Q: The target is a DUF6883 domain-containing protein from unclassified Synechococcales, possibly a single domain of it: MYLQNAIIEPRKLGGYLLDLDHPQGMGKCIYLMRAGFRPEEPEVLEQAILRLVASVEAVYDGEDSGRFFYSVTGPIYGPLNVVGAKTIWEMNNDEPRLYDFRFVTLKPRQRWK

The starting design is a 69-residue minibinder: MKLERIKKRIEKKAKEFAEEEGVNPEEMELNFYGLVLFFVLKGEKYFAFFDPDDGEIYIEPVEKAEVEQ

How does it sit on the target?

A: It has no reliably predicted placement. Every structure and binding outcome discussed here comes from computational prediction rather than measurement.

Q: Are the binder mutations Pro52Lys, Lys64Tyr and Glu68Ala, all at loop positions with no assignable contacts, together expected to enhance or reduce affinity?

A: They are expected to do neither. This candidate also lacks a settled position, so the starting design remains the incumbent, the best so far.

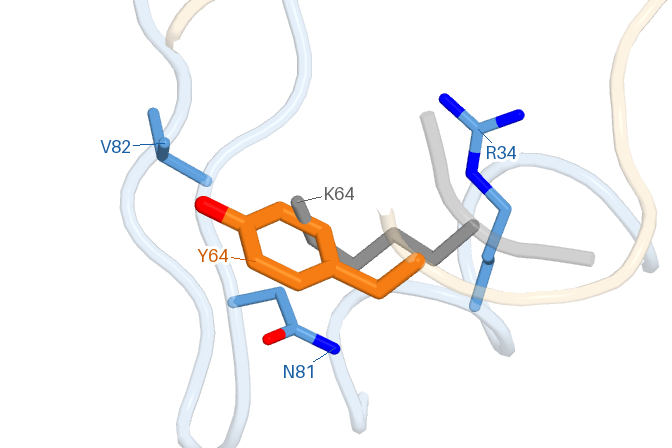
Lys64Tyr is shown with the old side chain in gray, the new one in orange, and target residues Arg34, Asn81 and Val82 in blue. These views use one predicted model apiece and draw its polar contacts as dashes; the description keeps to bonds found in a majority of the models.

Q: I'm curious whether Val62Leu, at another loop position without a defined partner, leaves the target bound more firmly.

A: Yes, more firmly in the prediction, and it becomes the incumbent. The binder now has a credible placement, with Leu62 grazing Ile30 on a target helix. Leucine's longer reach may help, though so light a contact hardly explains the gain.

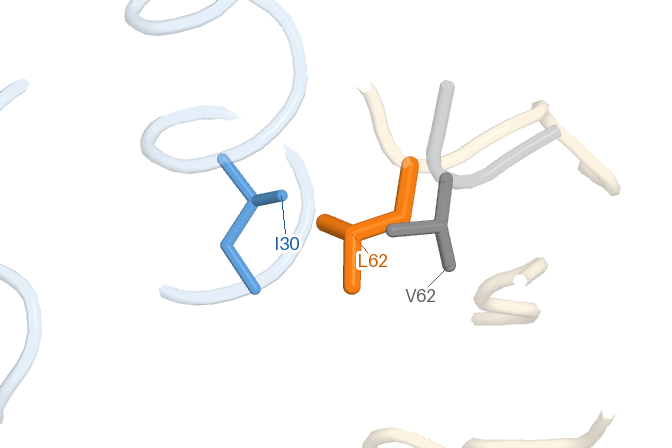
Val62Leu is shown with target Ile30.

Q: Asp51, on the binder's third strand, lies against target Lys28 and forms a salt bridge with it. Is Asp51Phe harmful or helpful?

A: Very harmful, the prediction suggests, so Asp51 stays. The binder no longer settles into a reliable position, probably because phenylalanine is bulky and cannot balance the lysine's positive charge.

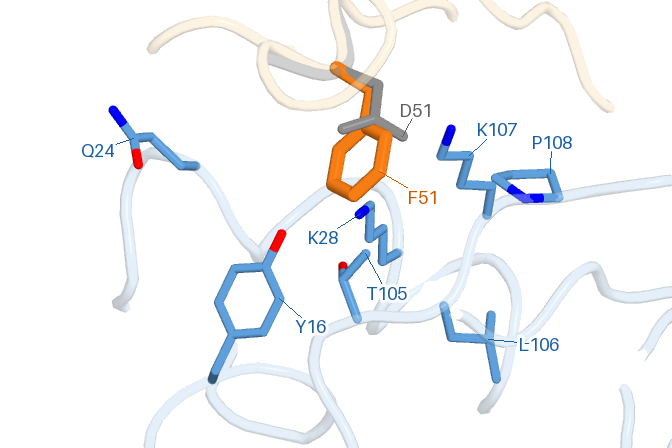
Asp51Phe is overlaid on the earlier design's pose, with target Tyr16, Gln24, Lys28 and Thr105 through Pro108.

Q: The binder's loop residue Glu68 makes no lasting target contact. Is the Glu68Leu candidate a stronger or weaker binder than the incumbent?

A: Stronger, as modelled, and it takes over. Leu68 rests against target Gly74, Gly84 and Arg109. The exposed backbone of glycines and the hydrocarbon stem of arginine plausibly suit a nonpolar side chain.

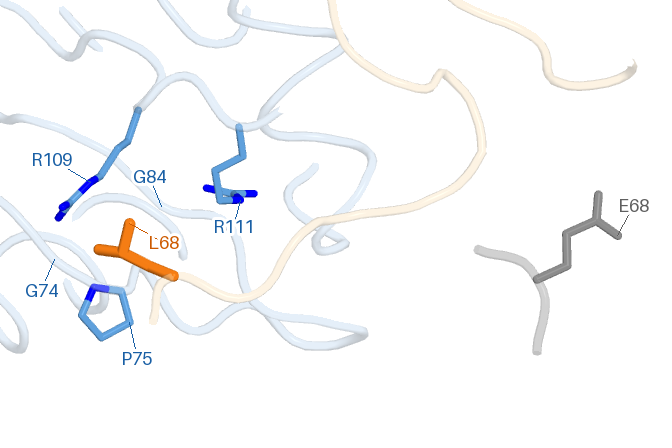
Glu68Leu is shown with target Gly74, Pro75, Gly84, Arg109 and Arg111, the old binder overlaid on the new pose.

Q: Binder Asp53, in a loop, hydrogen-bonds to target Tyr16 and Thr105 and pairs with target Lys28. Glu60, on the binder's fourth strand, touches target Tyr31 and pairs with target Arg34. Should Asp53Tyr with Glu60Leu enhance or reduce affinity?

A: The pair is expected to enhance it, and both are kept. Tyr53 lies against target Ile88, Val104, Thr105 and Lys107, while Leu60 meets target Tyr31, Pro108 and Gln110. Broader nonpolar packing seems to outweigh the lost polar bonds, though neither mutation can be credited alone.

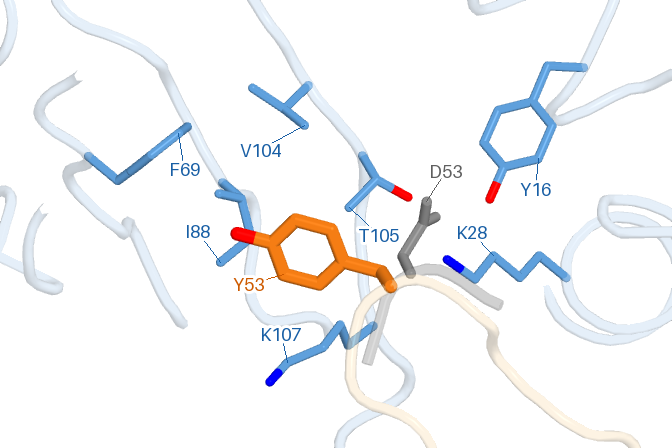
Asp53Tyr is shown with target Tyr16, Lys28, Phe69, Ile88, Val104, Thr105 and Lys107.

Q: The binder's loop residue Leu35 touches target Pro23, and its third-strand Phe47 covers target Gly27, Ile30 and Tyr31. Does Leu35Tyr with Phe47Gln hold the target more firmly?

A: No, far less firmly by prediction, so the incumbent stands. Tyr35 still touches Pro23. Gln47 hydrogen-bonds to the Gly27 backbone and touches Ile30 but loses Tyr31, while binder Phe49 loses target Pro108. The reduced aromatic packing may be the cost.

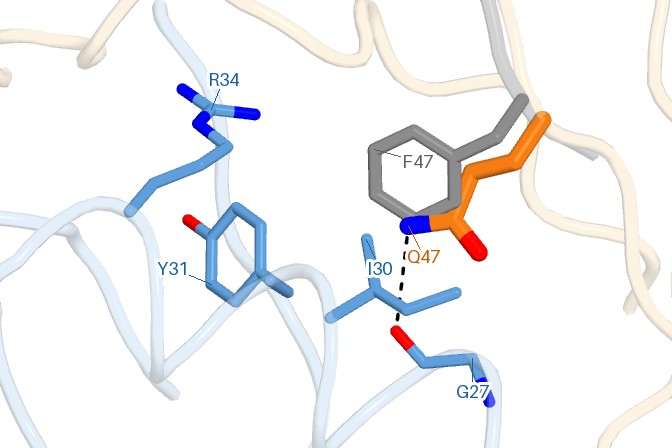
Phe47Gln is shown with target Gly27, Ile30, Tyr31 and Arg34.

Q: Is Leu35Tyr, at that same Pro23 contact, harmful or helpful alongside Ile57Val, at a fourth-strand binder position with no regular target partner?

A: Neither, the prediction suggests, and the pair is dropped. Tyr35 touches only Pro23, as leucine does, and Val57 gains no partner.

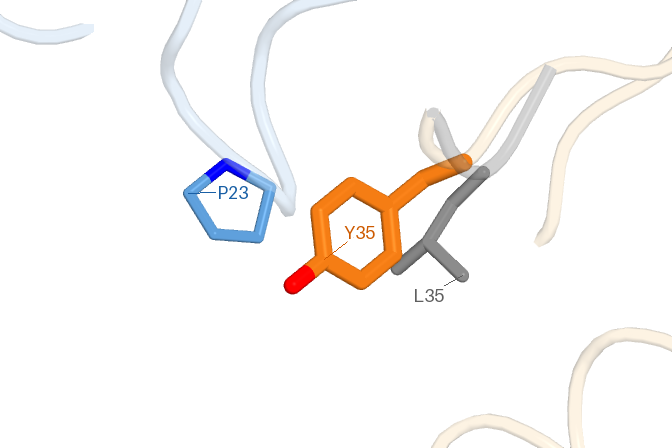
Leu35Tyr is shown with target Pro23.

Q: Binder loop residues Met28 and Glu63 have no persistent target contacts. Does Met28Ile with Glu63Asp make a stronger or weaker binder?

A: Neither, as it is computed to be about on par with the incumbent, which stays. The replacements do not engage the target either.

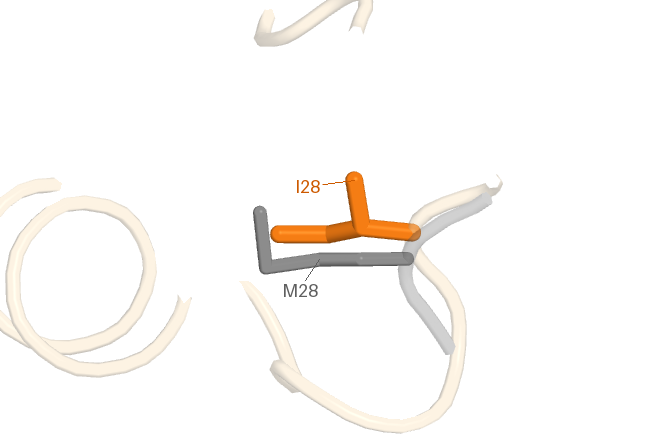
Met28Ile is shown with no target residue close enough to draw.

Q: In the binder, first-strand Tyr33 rests on target Met26, third-strand Tyr46 has no stable contact, and Leu62 brushes target Ile30 and Arg34. Should Tyr33Phe, Tyr46Phe and Leu62Lys together enhance or reduce affinity?

A: They are expected to reduce it, and none is kept. Phe33 retains Met26, Phe46 stays unengaged, and Lys62 only brushes Arg34, although binder Leu68 gains target Pro75. A positive charge near arginine could be unfavorable, but the two lost hydroxyls might also matter.

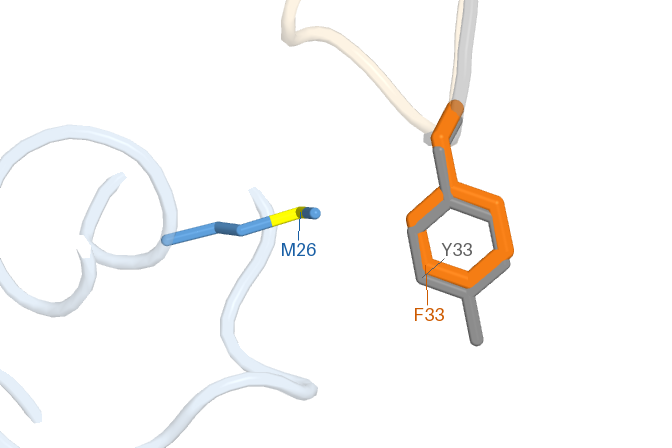
Tyr33Phe is shown with target Met26.

Q: Binder Gly34, in a loop, has no consistent partner, while Leu35 and Phe47 still touch target Pro23 and the Gly27 to Tyr31 stretch, respectively. I'm curious whether Gly34Lys, Leu35Tyr and Phe47Gln together bind the target more firmly.

A: Yes, more firmly as modelled, and all three enter the incumbent. Lys34 forms a salt bridge with target Asp21 and leans on target Met26. Tyr35 spreads across target His22, Pro23 and Met26, and Gln47 again bonds to the target's Gly27 backbone. Binder Phe49 and Asp51 lose their packing against target Pro108 and Lys28, respectively.

Since the other two mutations fare far worse without it, Gly34Lys makes the difference in this combination, perhaps by anchoring the loop where tyrosine can fit.

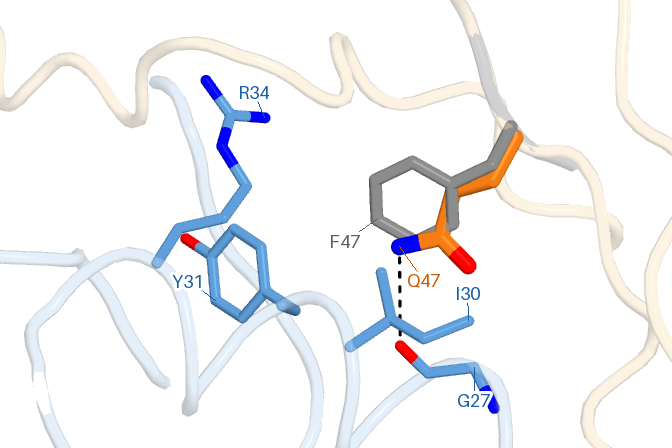
Phe47Gln is shown with target Gly27, Ile30, Tyr31 and Arg34.

Q: Binder Glu63 now grazes target Arg34, while binder Met28 remains unengaged. Is Met28Ile with Glu63Asp harmful or helpful here?

A: Neither, going by the prediction, so the incumbent holds. Ile28 finds no partner, and the shorter Asp63 gives up a contact that probably contributes little.

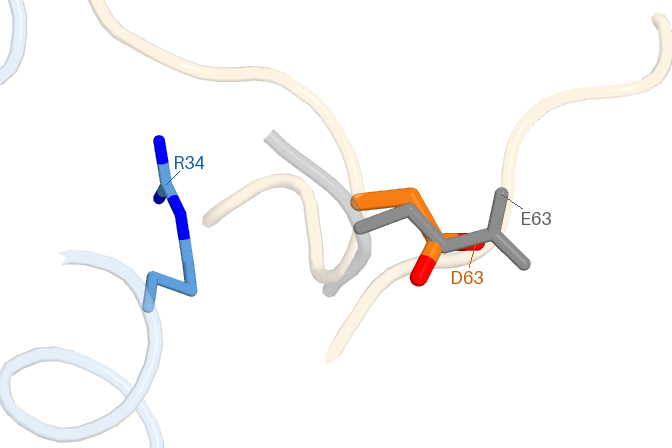
Glu63Asp is shown with target Arg34.

Q: Binder Gln47 contacts target Gly27 and Ile30, and the binder's terminal Gln69 skims target Trp112 and Lys113. Is a candidate with Gln47Ser and Gln69Tyr stronger or weaker?

A: It is predicted to be about on par, and is not adopted. Ser47 loses glutamine's contacts, while Tyr69 settles against Trp112 and Lys113. Binder Val36 also gains target Ile30, and binder Leu68 gains target Gln110. Gains and losses may cancel.

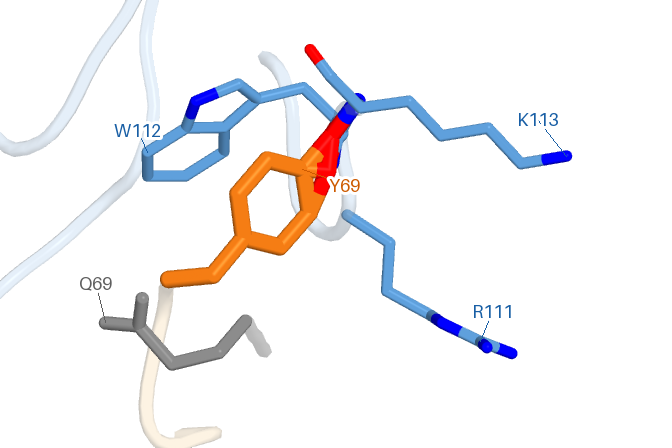
Gln69Tyr is shown with target Arg111, Trp112 and Lys113.

Q: Is Glu63Asp alone, shortening the side chain that grazes target Arg34, expected to enhance or reduce affinity?

A: Neither effect is expected, and Glu63 stays. The faint contact disappears again, which suggests it is dispensable.

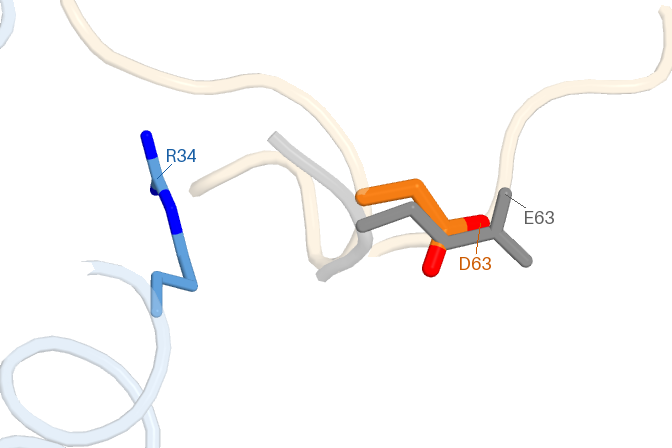
Glu63Asp is shown with target Arg34.

Q: Does Met28Ile alone, replacing the binder's unengaged methionine, leave the target bound more firmly?

A: No, about as firmly in the prediction, so Met28 stays. Isoleucine likewise makes no lasting contact with the target.

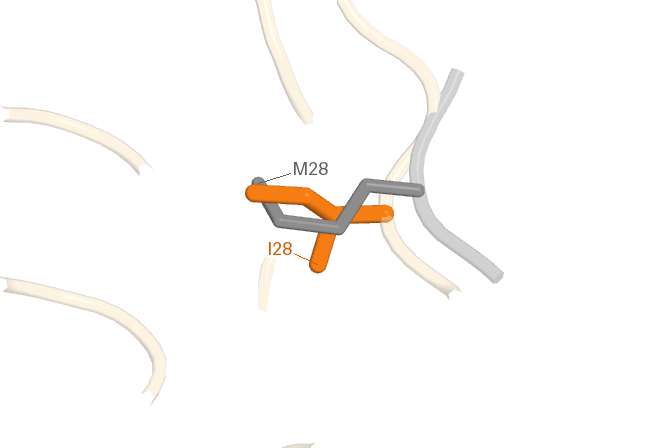
Met28Ile is shown without any nearby target residue.

Q: Phe49, on the binder's third strand, lies over target Gly27 and Lys28. Is Phe49Trp harmful or helpful?

A: Severely harmful, as computed, so Phe49 is retained. Trp49 keeps both contacts and adds target Pro108, but binder Gln47 loses its packing against Gly27. The larger ring may disturb the strand's fit on the target helix, though the contacts do not explain so large a drop.

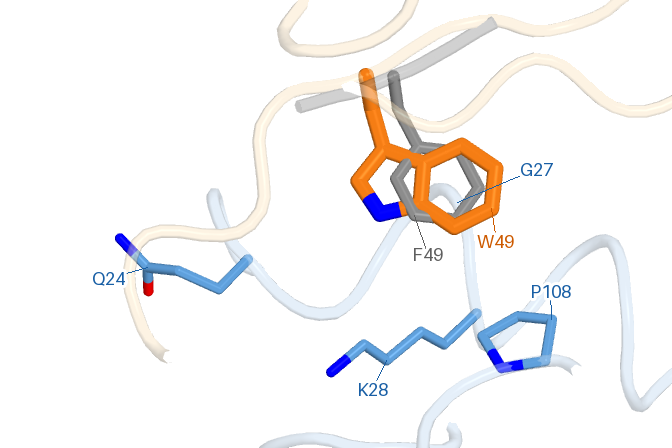
Phe49Trp is shown with target Gln24, Gly27, Lys28 and Pro108.

Q: Binder Tyr53 covers target Ile88, Val104, Thr105 and Lys107. Is the Tyr53Leu candidate a stronger or weaker binder than the incumbent?

A: Weaker, by prediction, and Tyr53 stays. Leu53 reaches only Thr105, suggesting that this patch rewards the length and flat face of the ring more than hydrophobicity alone.

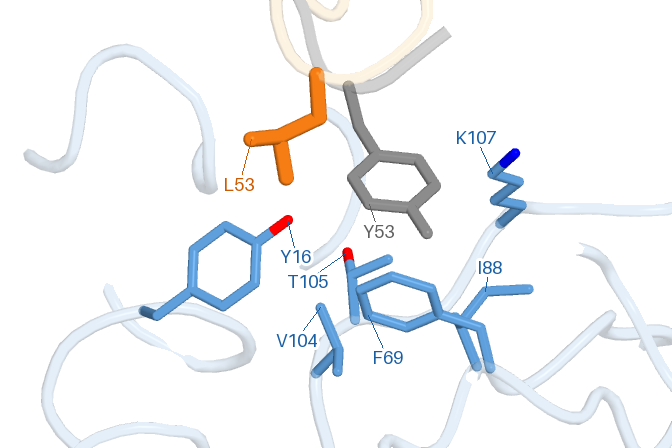
Tyr53Leu is shown with target Tyr16, Phe69, Ile88, Val104, Thr105 and Lys107.

Q: Which design comes out best overall?

A: The one carrying Gly34Lys, Leu35Tyr, Phe47Gln, Asp53Tyr, Glu60Leu, Val62Leu and Glu68Leu. It has a confidently modelled interface and is predicted to bind far better than the start: MKLERIKKRIEKKAKEFAEEEGVNPEEMELNFYKYVLFFVLKGEKYQAFFDPYDGEIYILPLEKAEVLQ

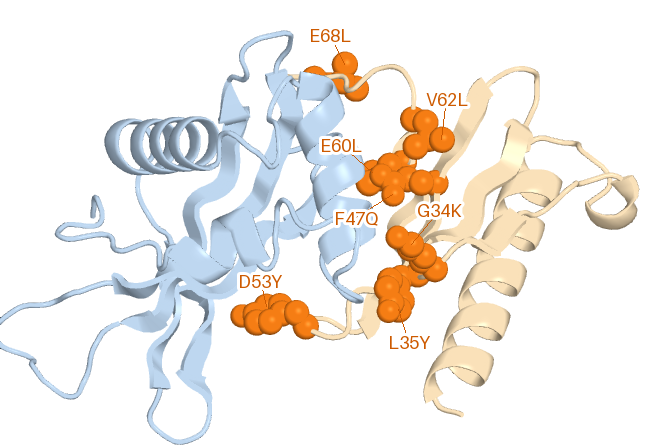
The whole complex is shown with the target in pale blue, the binder in pale orange, and side chains that differ from the start as orange spheres.

Q: What does this target want from a binder?

A: The predictions favor a sheet laid against the target helix that runs from Met26 to Arg34. Binder Tyr33, Val36 and Phe38 gather around target Met26, binder Phe49 covers target Gly27 and Lys28, and the backbones of binder Pro61 and Lys64 hydrogen-bond to target Arg34.

Around that core, they favor an aromatic ring at binder position 53 for the target's strands, and leucines at binder positions 60, 62 and 68. Charges are matched, with binder Lys34, Asp51 and Asp54 meeting target Asp21, Lys28 and Lys107, respectively. Conservative swaps at binder positions 28, 57 and 63 appear to matter little.

They disfavor replacing binder Asp51 with a bulky nonpolar ring, enlarging Phe49 to tryptophan, trimming Tyr53 to leucine, and introducing Tyr35 and Gln47 together without Lys34.